The target was the ribosome-associated translation inhibitor RaiA, possibly a single domain of it.

Target sequence: MDLVLKGRGVRITDQIRRTAEHKLGKLSRLDPKVTRLEVEVTKEPNPRIDGGHRVEVACTTPRRVFRAEAAGEDVATALDQVLKRLERQILSYRGKLRRRRQSHGLESLP

Starting antibody Fv, numbered sequentially along each chain: VH: EVQLQQPGPVLVKPGPSVKISCKASGFTFTYREMHWVKQSHGKSLEWIGLVYPEDGDTYYNQQFKGKATLTVDTSSSTAYMDLNSLTSEDSAVYYCTRTQFGTYLLDVWGTGTTVTVSS VL: QIVLTQSPALMAASPGEKVTITCSVSSSSVSNRFHWYQQKSETSPKPWIYGTSNLASGVPVRFSGSGSGTSYSLTISSMEAEDAATYYCQQPNGFIETFGGGTKLEIK

Here is the predicted structure of the unmutated complex.
């Protein structure tokens, strides 16, 4: 699994990188087909929102890309919200696939 | 040097609980999963569970739910496993270990703590 | 719930013999996160083979790993006395880790 971080108006520090690695690493446990995580961190431009960050994540599997974004007072808070949103999407998608297999009665539908 | 330090052997009576420590050094404790493994004498390895040191989130082998409790103290870089309601079946060597990012290889192991439960 | 079944549970080999240890997974996995550990008496397990076929640091090149889906193997091309140990396969599935029952390999 590859992790790619990009900053827009924010320097990607070693702490931001490590925080993203272990928080988002849970996604590859949830779905072992995850091959790539692309993370974009943006400084919140609104001057009325102090210390804010926006985080956008694309979670790539062979069959689809799951995307989520969130803002938070810091990167870690935003990542927690993004993680929860991606977990829900992955679990919903896997539930949909399981119901399709049960509905068709075949494990090998081409 | 990356190390996981565990206490030496402990002898306990049936009934109460025991808490085993695992002190990490040589890496940033909050960036790795911490796992616990049981091995009864001459038996196979049994996975107990894992903890995420950053947020304290835990996942357990179903067989150990209610038996083991995994916690961390990030200020001391130490993981703990509490075993309750001790019986002779809890007599084993208990290892702590950590995962490698991406592969989930259990790449570093503690030296193990032998727990002996006897009256 | 995933079960890893190792075969054989116990075997012996003479120096120079080829050794193959197998591990069967109860349901197919698409992940290459399949690992082997070596354990000698009274010591902690050691990483041995990871990601199905990669040798851990310090592992002799006579060791190899292979497999996919539900069937994995560890092979020693030519047995040496120091290879006598117990070998465990292991696989993550979600947040749950599973070990095989172990294969005790003895030298004749």
């Amino acid at each position: 699994m590859d992790l790619v971080l990009k900053g827009r108006g924010v320097r990607i520090t070693d702490q931001i990188r490590r925080t993203a690695e272990h928080k988002l690493g849970k996604l590859s446990r949830l779905d072992p087909k995850v091959t790539r995580l692309e993370v974009e961190v943006t400084k919140e431009p609104n001057p009325r929102i102090d210390g804010g960050h926006r985080v956008e994540v694309a979670c790539t599997t062979p069959r689809r890309v799951f995307r989520a974004e969130a803002a938070g007072e810091d990167v870690a808070t935003a990542l927690d919200q993004v993680l929860k949103r991606l977990e829900r999407q992955i679990l919903s998608y896997r539930g949909k696939l399981r119901r399709r297999r049960q509905s068709h009665g075949l494990e090998s539908l081409p | 040097e990356v190390q996981l330090q565990q206490p030496g052997p402990v002898l306990v009576k049936p009934g109460p609980s025991v808490k085993i420590s695992c002190k990490a050094s040589g890496f940033t404790f909050t960036y790795r999963e911490m796992h616990w493994v049981k091995q009864s004498h001459g038996k196979s390895l049994e996975w107990i569970g894992l903890v995420y040191p950053e947020d304290g989130d835990t996942y357990y082998n179903q067989q150990f739910k209610g038996k083991a409790t995994l916690t961390v103290d990030t200020s001391s870089s130490t993981a703990y496993m509490d075993l309750n309601s001790l019986t002779s079946e809890d007599s084993a060597v208990y290892y702590c270990t950590r995962t490698q990012f991406g592969t989930y290889l259990l790449d570093v192991w503690g030296t193990g703590t032998t727990v002996t439960v006897s009256s | 719930q995933i079960v890893l079944t190792q075969s054989p549970a116990l075997m012996a080999a003479s120096p120079g013999e080829k050794v193959t240890i197998t591990c069967s997974v109860s349901s197919s996995s698409v992940s290459n996160r399949f690992h082997w550990y070596q354990q000698k008496s009274e010591t902690s397990p050691k990483p041995w083979i990871y990601g199905t076929s990669n040798l851990a640091s310090g592992v002799p090149v006579r060791f190899s790993g292979s497999g996919s889906g539900t069937s994995y193997s560890l092979t020693i091309s030519s047995m040496e006395a120091e290879d006598a140990a117990t070998y465990y396969c292991q696989q993550p599935n979600g947040f749950i880790e599973t070990f095989g029952g172990g294969t005790k390999l003895e030298i004749k």

Every structure and binding outcome here came from computation, and nothing was measured.

The first candidate combined VH p.Leu50Pro and VL p.Pro92Val, replacing residues that grazed target Arg29. The calculation strongly disfavored it and gave no reliable pose. Adding one proline and removing another may have distorted the loops.

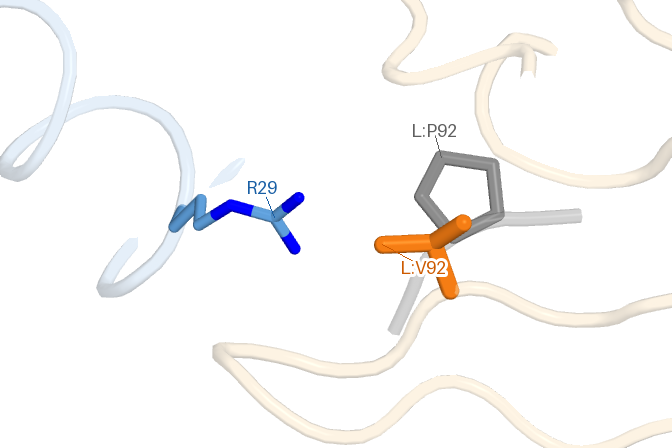
VL p.Pro92Val near target Arg29, with the old side chain gray, the new one orange and target residues blue. Dashes in these pictures mark polar contacts in a single prediction; only those that persist from model to model count as bonds in the text.

VL p.Ser31Ile and VL p.Pro92Trp replaced a serine without steady contacts and the same proline near target Arg29. This pair ranked far worse than the start, with no dependable binding mode. Pro92 may have helped shape CDR-L3, although neither of its substitutions was tested alone.

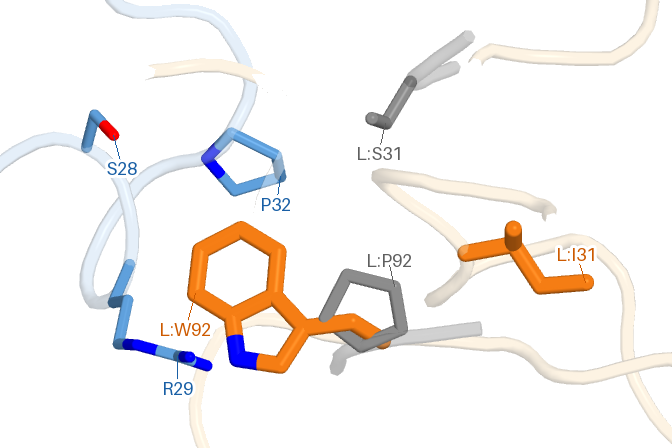
VL p.Pro92Trp and p.Ser31Ile overlaid on the earlier pose, with target Ser28, Arg29 and Pro32.

VH p.Phe101Leu removed a ring lying against target Met1 and Glu21, while VL p.Glu97Phe removed a salt bridge to target Arg29. The pair was predicted to be severely damaging. The model could not place the antibody reliably, perhaps for want of the ring, the charge or both.

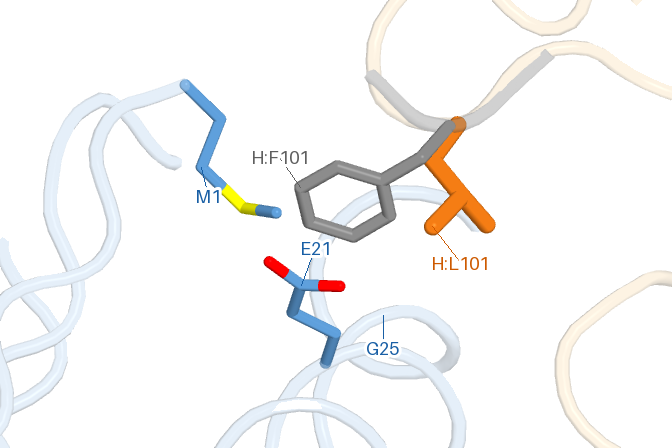
VH p.Phe101Leu overlaid on the earlier pose, with target Met1, Glu21 and Gly25.

VH p.His35Lys altered a histidine that brushed target Arg29. It came out far behind in the prediction, and no convincing complex emerged. A positive charge beside the arginine was plausibly repulsive, or the histidine may have had a structural role.

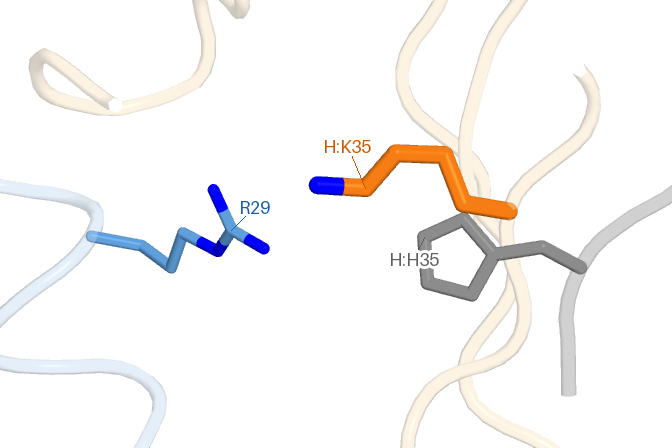
VH p.His35Lys near target Arg29.

VH p.Tyr31Arg and VH p.Asp55Glu changed a ring resting on target Arg18 and His22 and an acid paired with target Lys26. The calculation disfavored the candidate. Arg31 hydrogen-bonded to target Thr19, but Glu55 lost the salt bridge and VH Glu54 stopped packing against His22. Keeping the charge did not preserve the pairing.

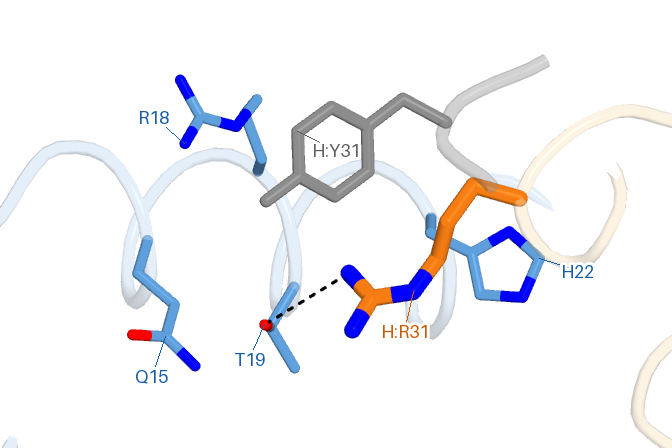
VH p.Tyr31Arg with target Gln15, Arg18, Thr19 and His22.

VH p.Thr30Val and VL p.Ser31Gly affected a threonine skimming target His22 and an unengaged serine. They were predicted to be tolerated, ranking about level, and the start remained the working design. Val30 made a backbone hydrogen bond to His22 and Gly31 stayed unengaged, suggesting that neither original side chain mattered much.

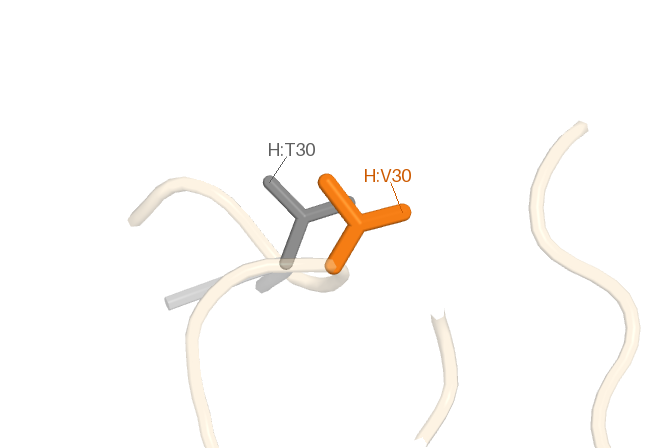
VH p.Thr30Val, with no target residue close enough to draw.

VH p.Asp57Glu lengthened an acid paired with target Lys26, and VL p.Val30Gln replaced a valine touching target Lys33. The candidate ranked better and became the working design. Glu57 kept the salt bridge and Gln30 settled against target Pro32, while VH Glu33 lost its packing on Arg29. The longer side chains may have reached their partners more comfortably.

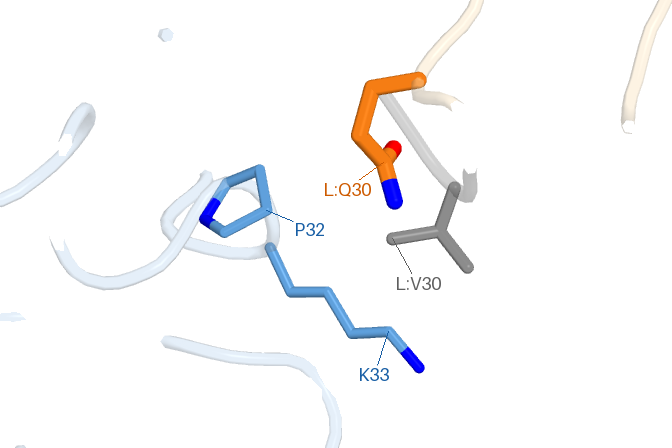
VL p.Val30Gln with target Pro32 and Lys33, the old binder overlaid on the new pose.

VH p.Arg32Tyr replaced an arginine with no stable target contact. It was predicted to stabilize the complex and was carried forward. Tyr32 only grazed target His22, VL Gln30 gained a hydrogen bond to the target Pro32 backbone, and VH Phe101 lost packing on target Leu3. These contacts explained little, though shedding a positive charge near a basic surface may have helped.

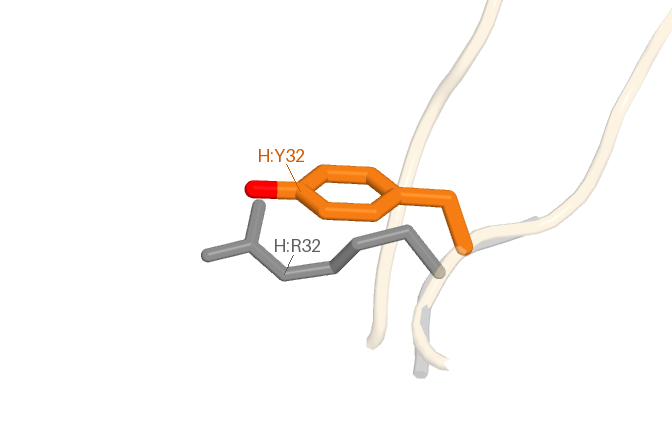
VH p.Arg32Tyr, with no target residue within drawing range.

VH p.Tyr32His changed that new tyrosine near target His22, and VH p.Tyr104Gly removed a ring that lay on target Arg29 and hydrogen-bonded to the Gly25 backbone. This candidate fell far behind the working design in the prediction. His32 still brushed His22, but Gly104 had no lasting contact, and VL Arg33 lost its bond to the target Ser28 backbone. The missing ring seemed the likelier cause.

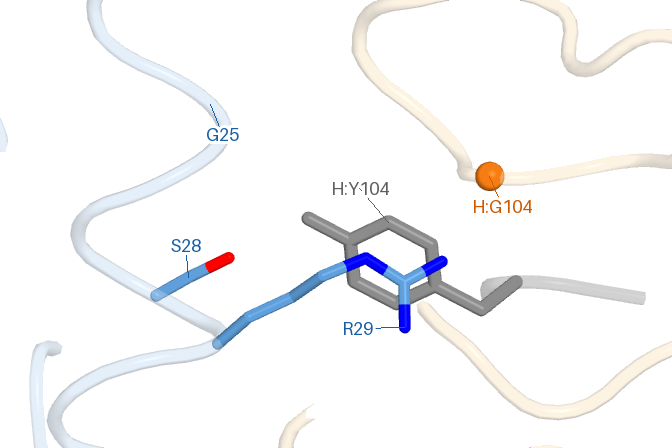
VH p.Tyr104Gly with target Gly25, Ser28 and Arg29.

VH p.His35Asp and VH p.Asp55Trp replaced the histidine bordering target Arg29 and an acid bridging to target Lys26. The result ranked far worse. Asp35 did not engage the arginine despite its opposite charge. Trp55 lay against target Lys23 and Leu83, which apparently could not offset the lost salt bridge, the altered histidine or VH Tyr52's lost packing on His22.

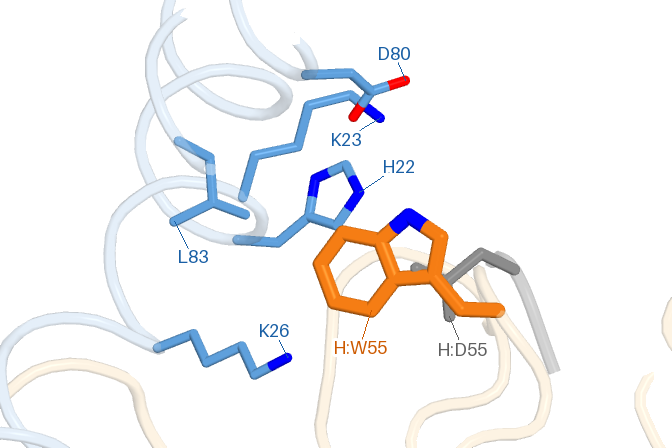
VH p.Asp55Trp with target His22, Lys23, Lys26, Asp80 and Leu83.

VH p.Glu33Gln neutralized a residue that packed against target Arg29 and formed a salt bridge with it. The mutation was predicted to destabilize the complex. Gln33 merely skimmed target His22 and Arg29. Because glutamine is nearly the same shape as glutamate, this single change pointed to the charge itself.

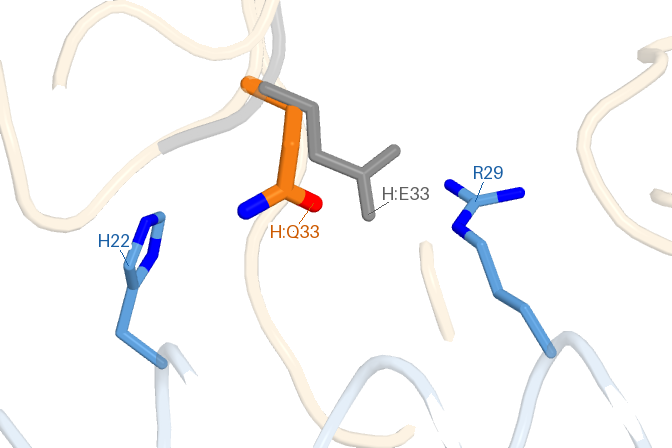
VH p.Glu33Gln with target His22 and Arg29.

VH p.Asp55Asn neutralized a partner of target Lys26, and VL p.Phe95Ser removed a ring nestled against target Lys26, Arg29 and Leu30. The calculation heavily disfavored them. Both replacements made only marginal contact, and CDR-L1 lost interactions with target Ser28 and Pro32. Losing an ion pair and a broad nonpolar surface together was probably costly.

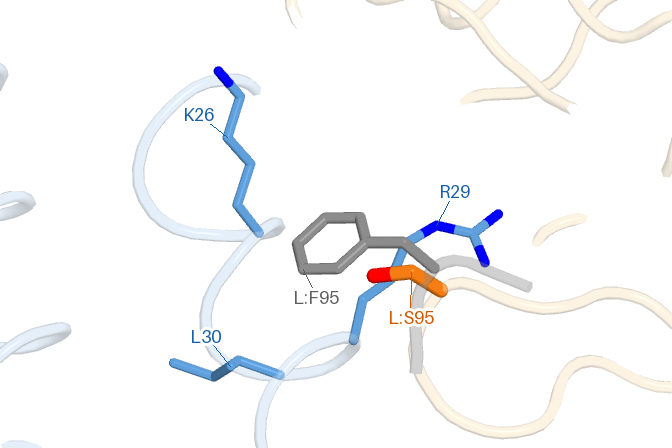
VL p.Phe95Ser with target Lys26, Arg29 and Leu30.

VH p.Tyr31His and VH p.Tyr52Leu replaced rings lying on target Arg18 and on target His22 and Lys26, respectively. The candidate ranked worse. His31 disengaged and Leu52 scarcely reached Lys26. Tyrosine's broad face probably suited these long basic side chains better.

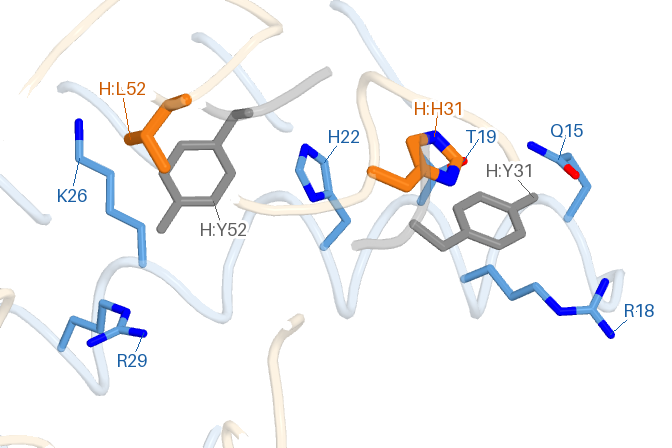
VH p.Tyr31His and p.Tyr52Leu with target Gln15, Arg18, Thr19, His22, Lys26 and Arg29.

VH p.Thr99Tyr enlarged a residue grazing target Arg29, while VH p.Tyr104Gln removed the ring contacting target Gly25 and Arg29. The pair came out behind in the prediction. Tyr99 packed against Arg29, but Gln104 only brushed target Met1 and Ser28, and VL contacts with Lys26, Ser28 and Pro32 were lost. A ring at 99 apparently could not stand in for one at 104.

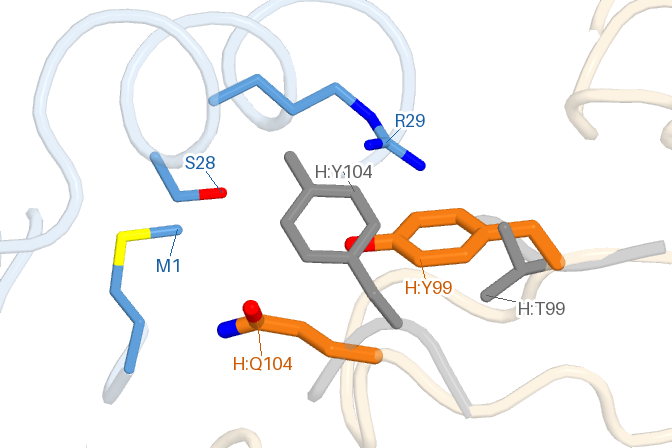
VH p.Tyr104Gln and p.Thr99Tyr with target Met1, Ser28 and Arg29, the old binder overlaid on the new pose.

VH p.Asp55Lys reversed a charge paired with target Lys26, and VH p.Tyr104Trp enlarged the ring beside target Gly25 and Arg29. The combination was predicted to be advantageous and became the working design. Lys55 formed a salt bridge with target Asp80, possibly offsetting that acid's new proximity to VH Glu54, while VH Glu57 still served Lys26. Trp104 covered Gly25 and Arg29 and hydrogen-bonded to target Ser28, whose side chain VL Arg33 released. Glycine's lack of a side chain plausibly left room for the indole, but neither mutation could be credited alone.

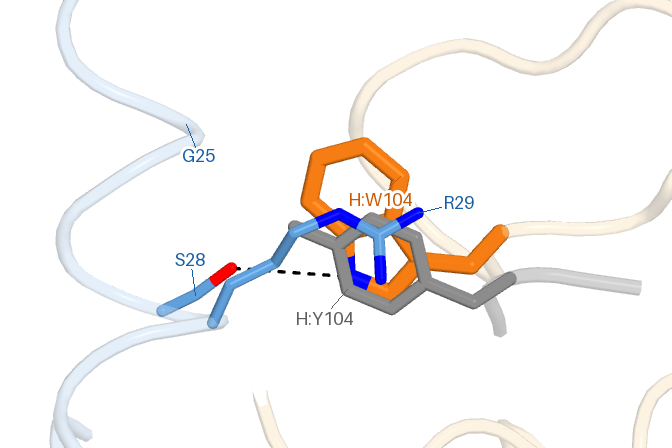
VH p.Tyr104Trp with target Gly25, Ser28 and Arg29.

VH p.Trp104Thr removed that indole from target Gly25, Ser28 and Arg29, and VL p.Gly94Gln extended a residue whose backbone bonded to Arg29. The calculation disfavored this candidate. Gln94 kept the bond, packed on Arg29 and hydrogen-bonded to the target Leu30 backbone, but Thr104 hardly reached Arg29. The lost aromatic surface probably outweighed the additions.

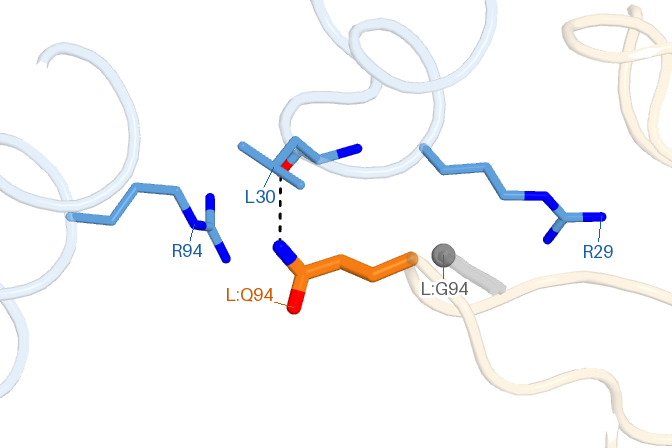
VL p.Gly94Gln with target Arg29, Leu30 and Arg94.

VH p.Glu33Met and VL p.Phe95Met replaced an acid paired with target Arg29 and the ring against target Lys26, Arg29 and Leu30. They were predicted to destabilize the complex greatly. Both methionines packed on Arg29, and Met95 also kept Lys26 and made a backbone bond to Arg29. However, the salt bridge, the Leu30 contact and VH Trp104's bond to Ser28 disappeared, suggesting that flexible nonpolar chains were poor substitutes.

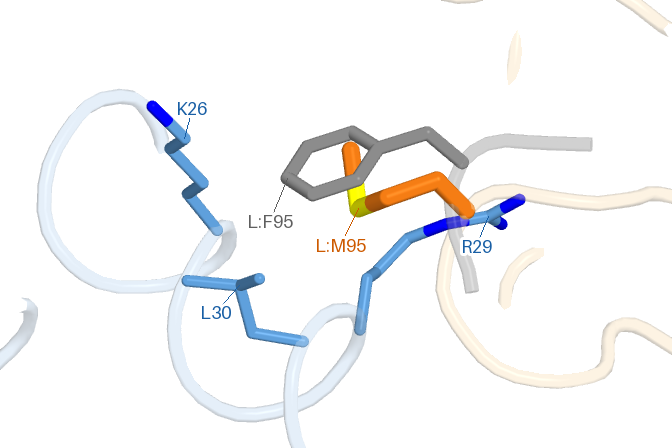
VL p.Phe95Met with target Lys26, Arg29 and Leu30.

The best design carried VH p.Arg32Tyr, p.Asp55Lys, p.Asp57Glu and p.Tyr104Trp, together with VL p.Val30Gln. It ranked far better than the start and had a confidently predicted interface.

Final sequence: VH: EVQLQQPGPVLVKPGPSVKISCKASGFTFTYYEMHWVKQSHGKSLEWIGLVYPEKGETYYNQQFKGKATLTVDTSSSTAYMDLNSLTSEDSAVYYCTRTQFGTWLLDVWGTGTTVTVSS VL: QIVLTQSPALMAASPGEKVTITCSVSSSSQSNRFHWYQQKSETSPKPWIYGTSNLASGVPVRFSGSGSGTSYSLTISSMEAEDAATYYCQQPNGFIETFGGGTKLEIK

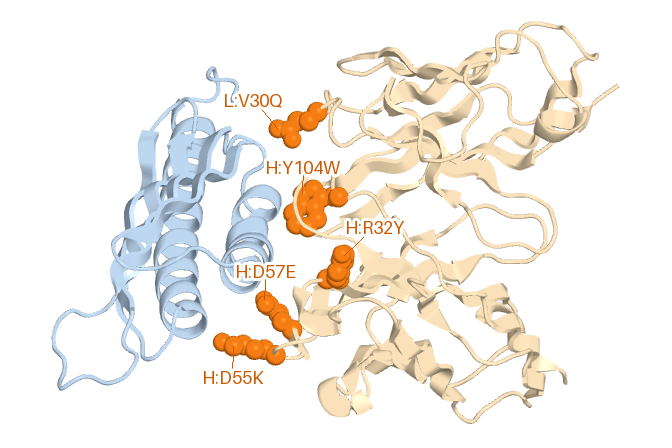
The final complex, with the target pale blue, the binder pale orange and side chains differing from the start as orange spheres.

Overall, the predictions favored acids and aromatic rings along a basic helical face of RaiA. Target Arg29 was the center, held by the acids VH Glu33 and VL Glu97, the rings of VH Trp104 and VL Phe95, and the VL Gly94 backbone. Target Lys23 and Lys26 took the acids VH Glu54 and Glu57. VH 55 fared best when it formed a salt bridge, finally as a lysine reaching target Asp80.

The preferred designs also kept VH Tyr31 on target Arg18, VH Tyr52 on His22 and Lys26, and VH Phe101 by Met1, Leu3, Glu21 and Gly25. Polar VL Gln30 and Arg33 bonded to the target backbone at Pro32 and Ser28, and tyrosine was preferred to arginine at VH 32.

The calculations argued against neutralizing VH Glu33 or placing lysine at VH 35. With less certainty, because the mutations came in pairs, they also discouraged shrinking the contacting rings, especially at VH 104 and VL 95, and disturbing VH Leu50 or VL Pro92.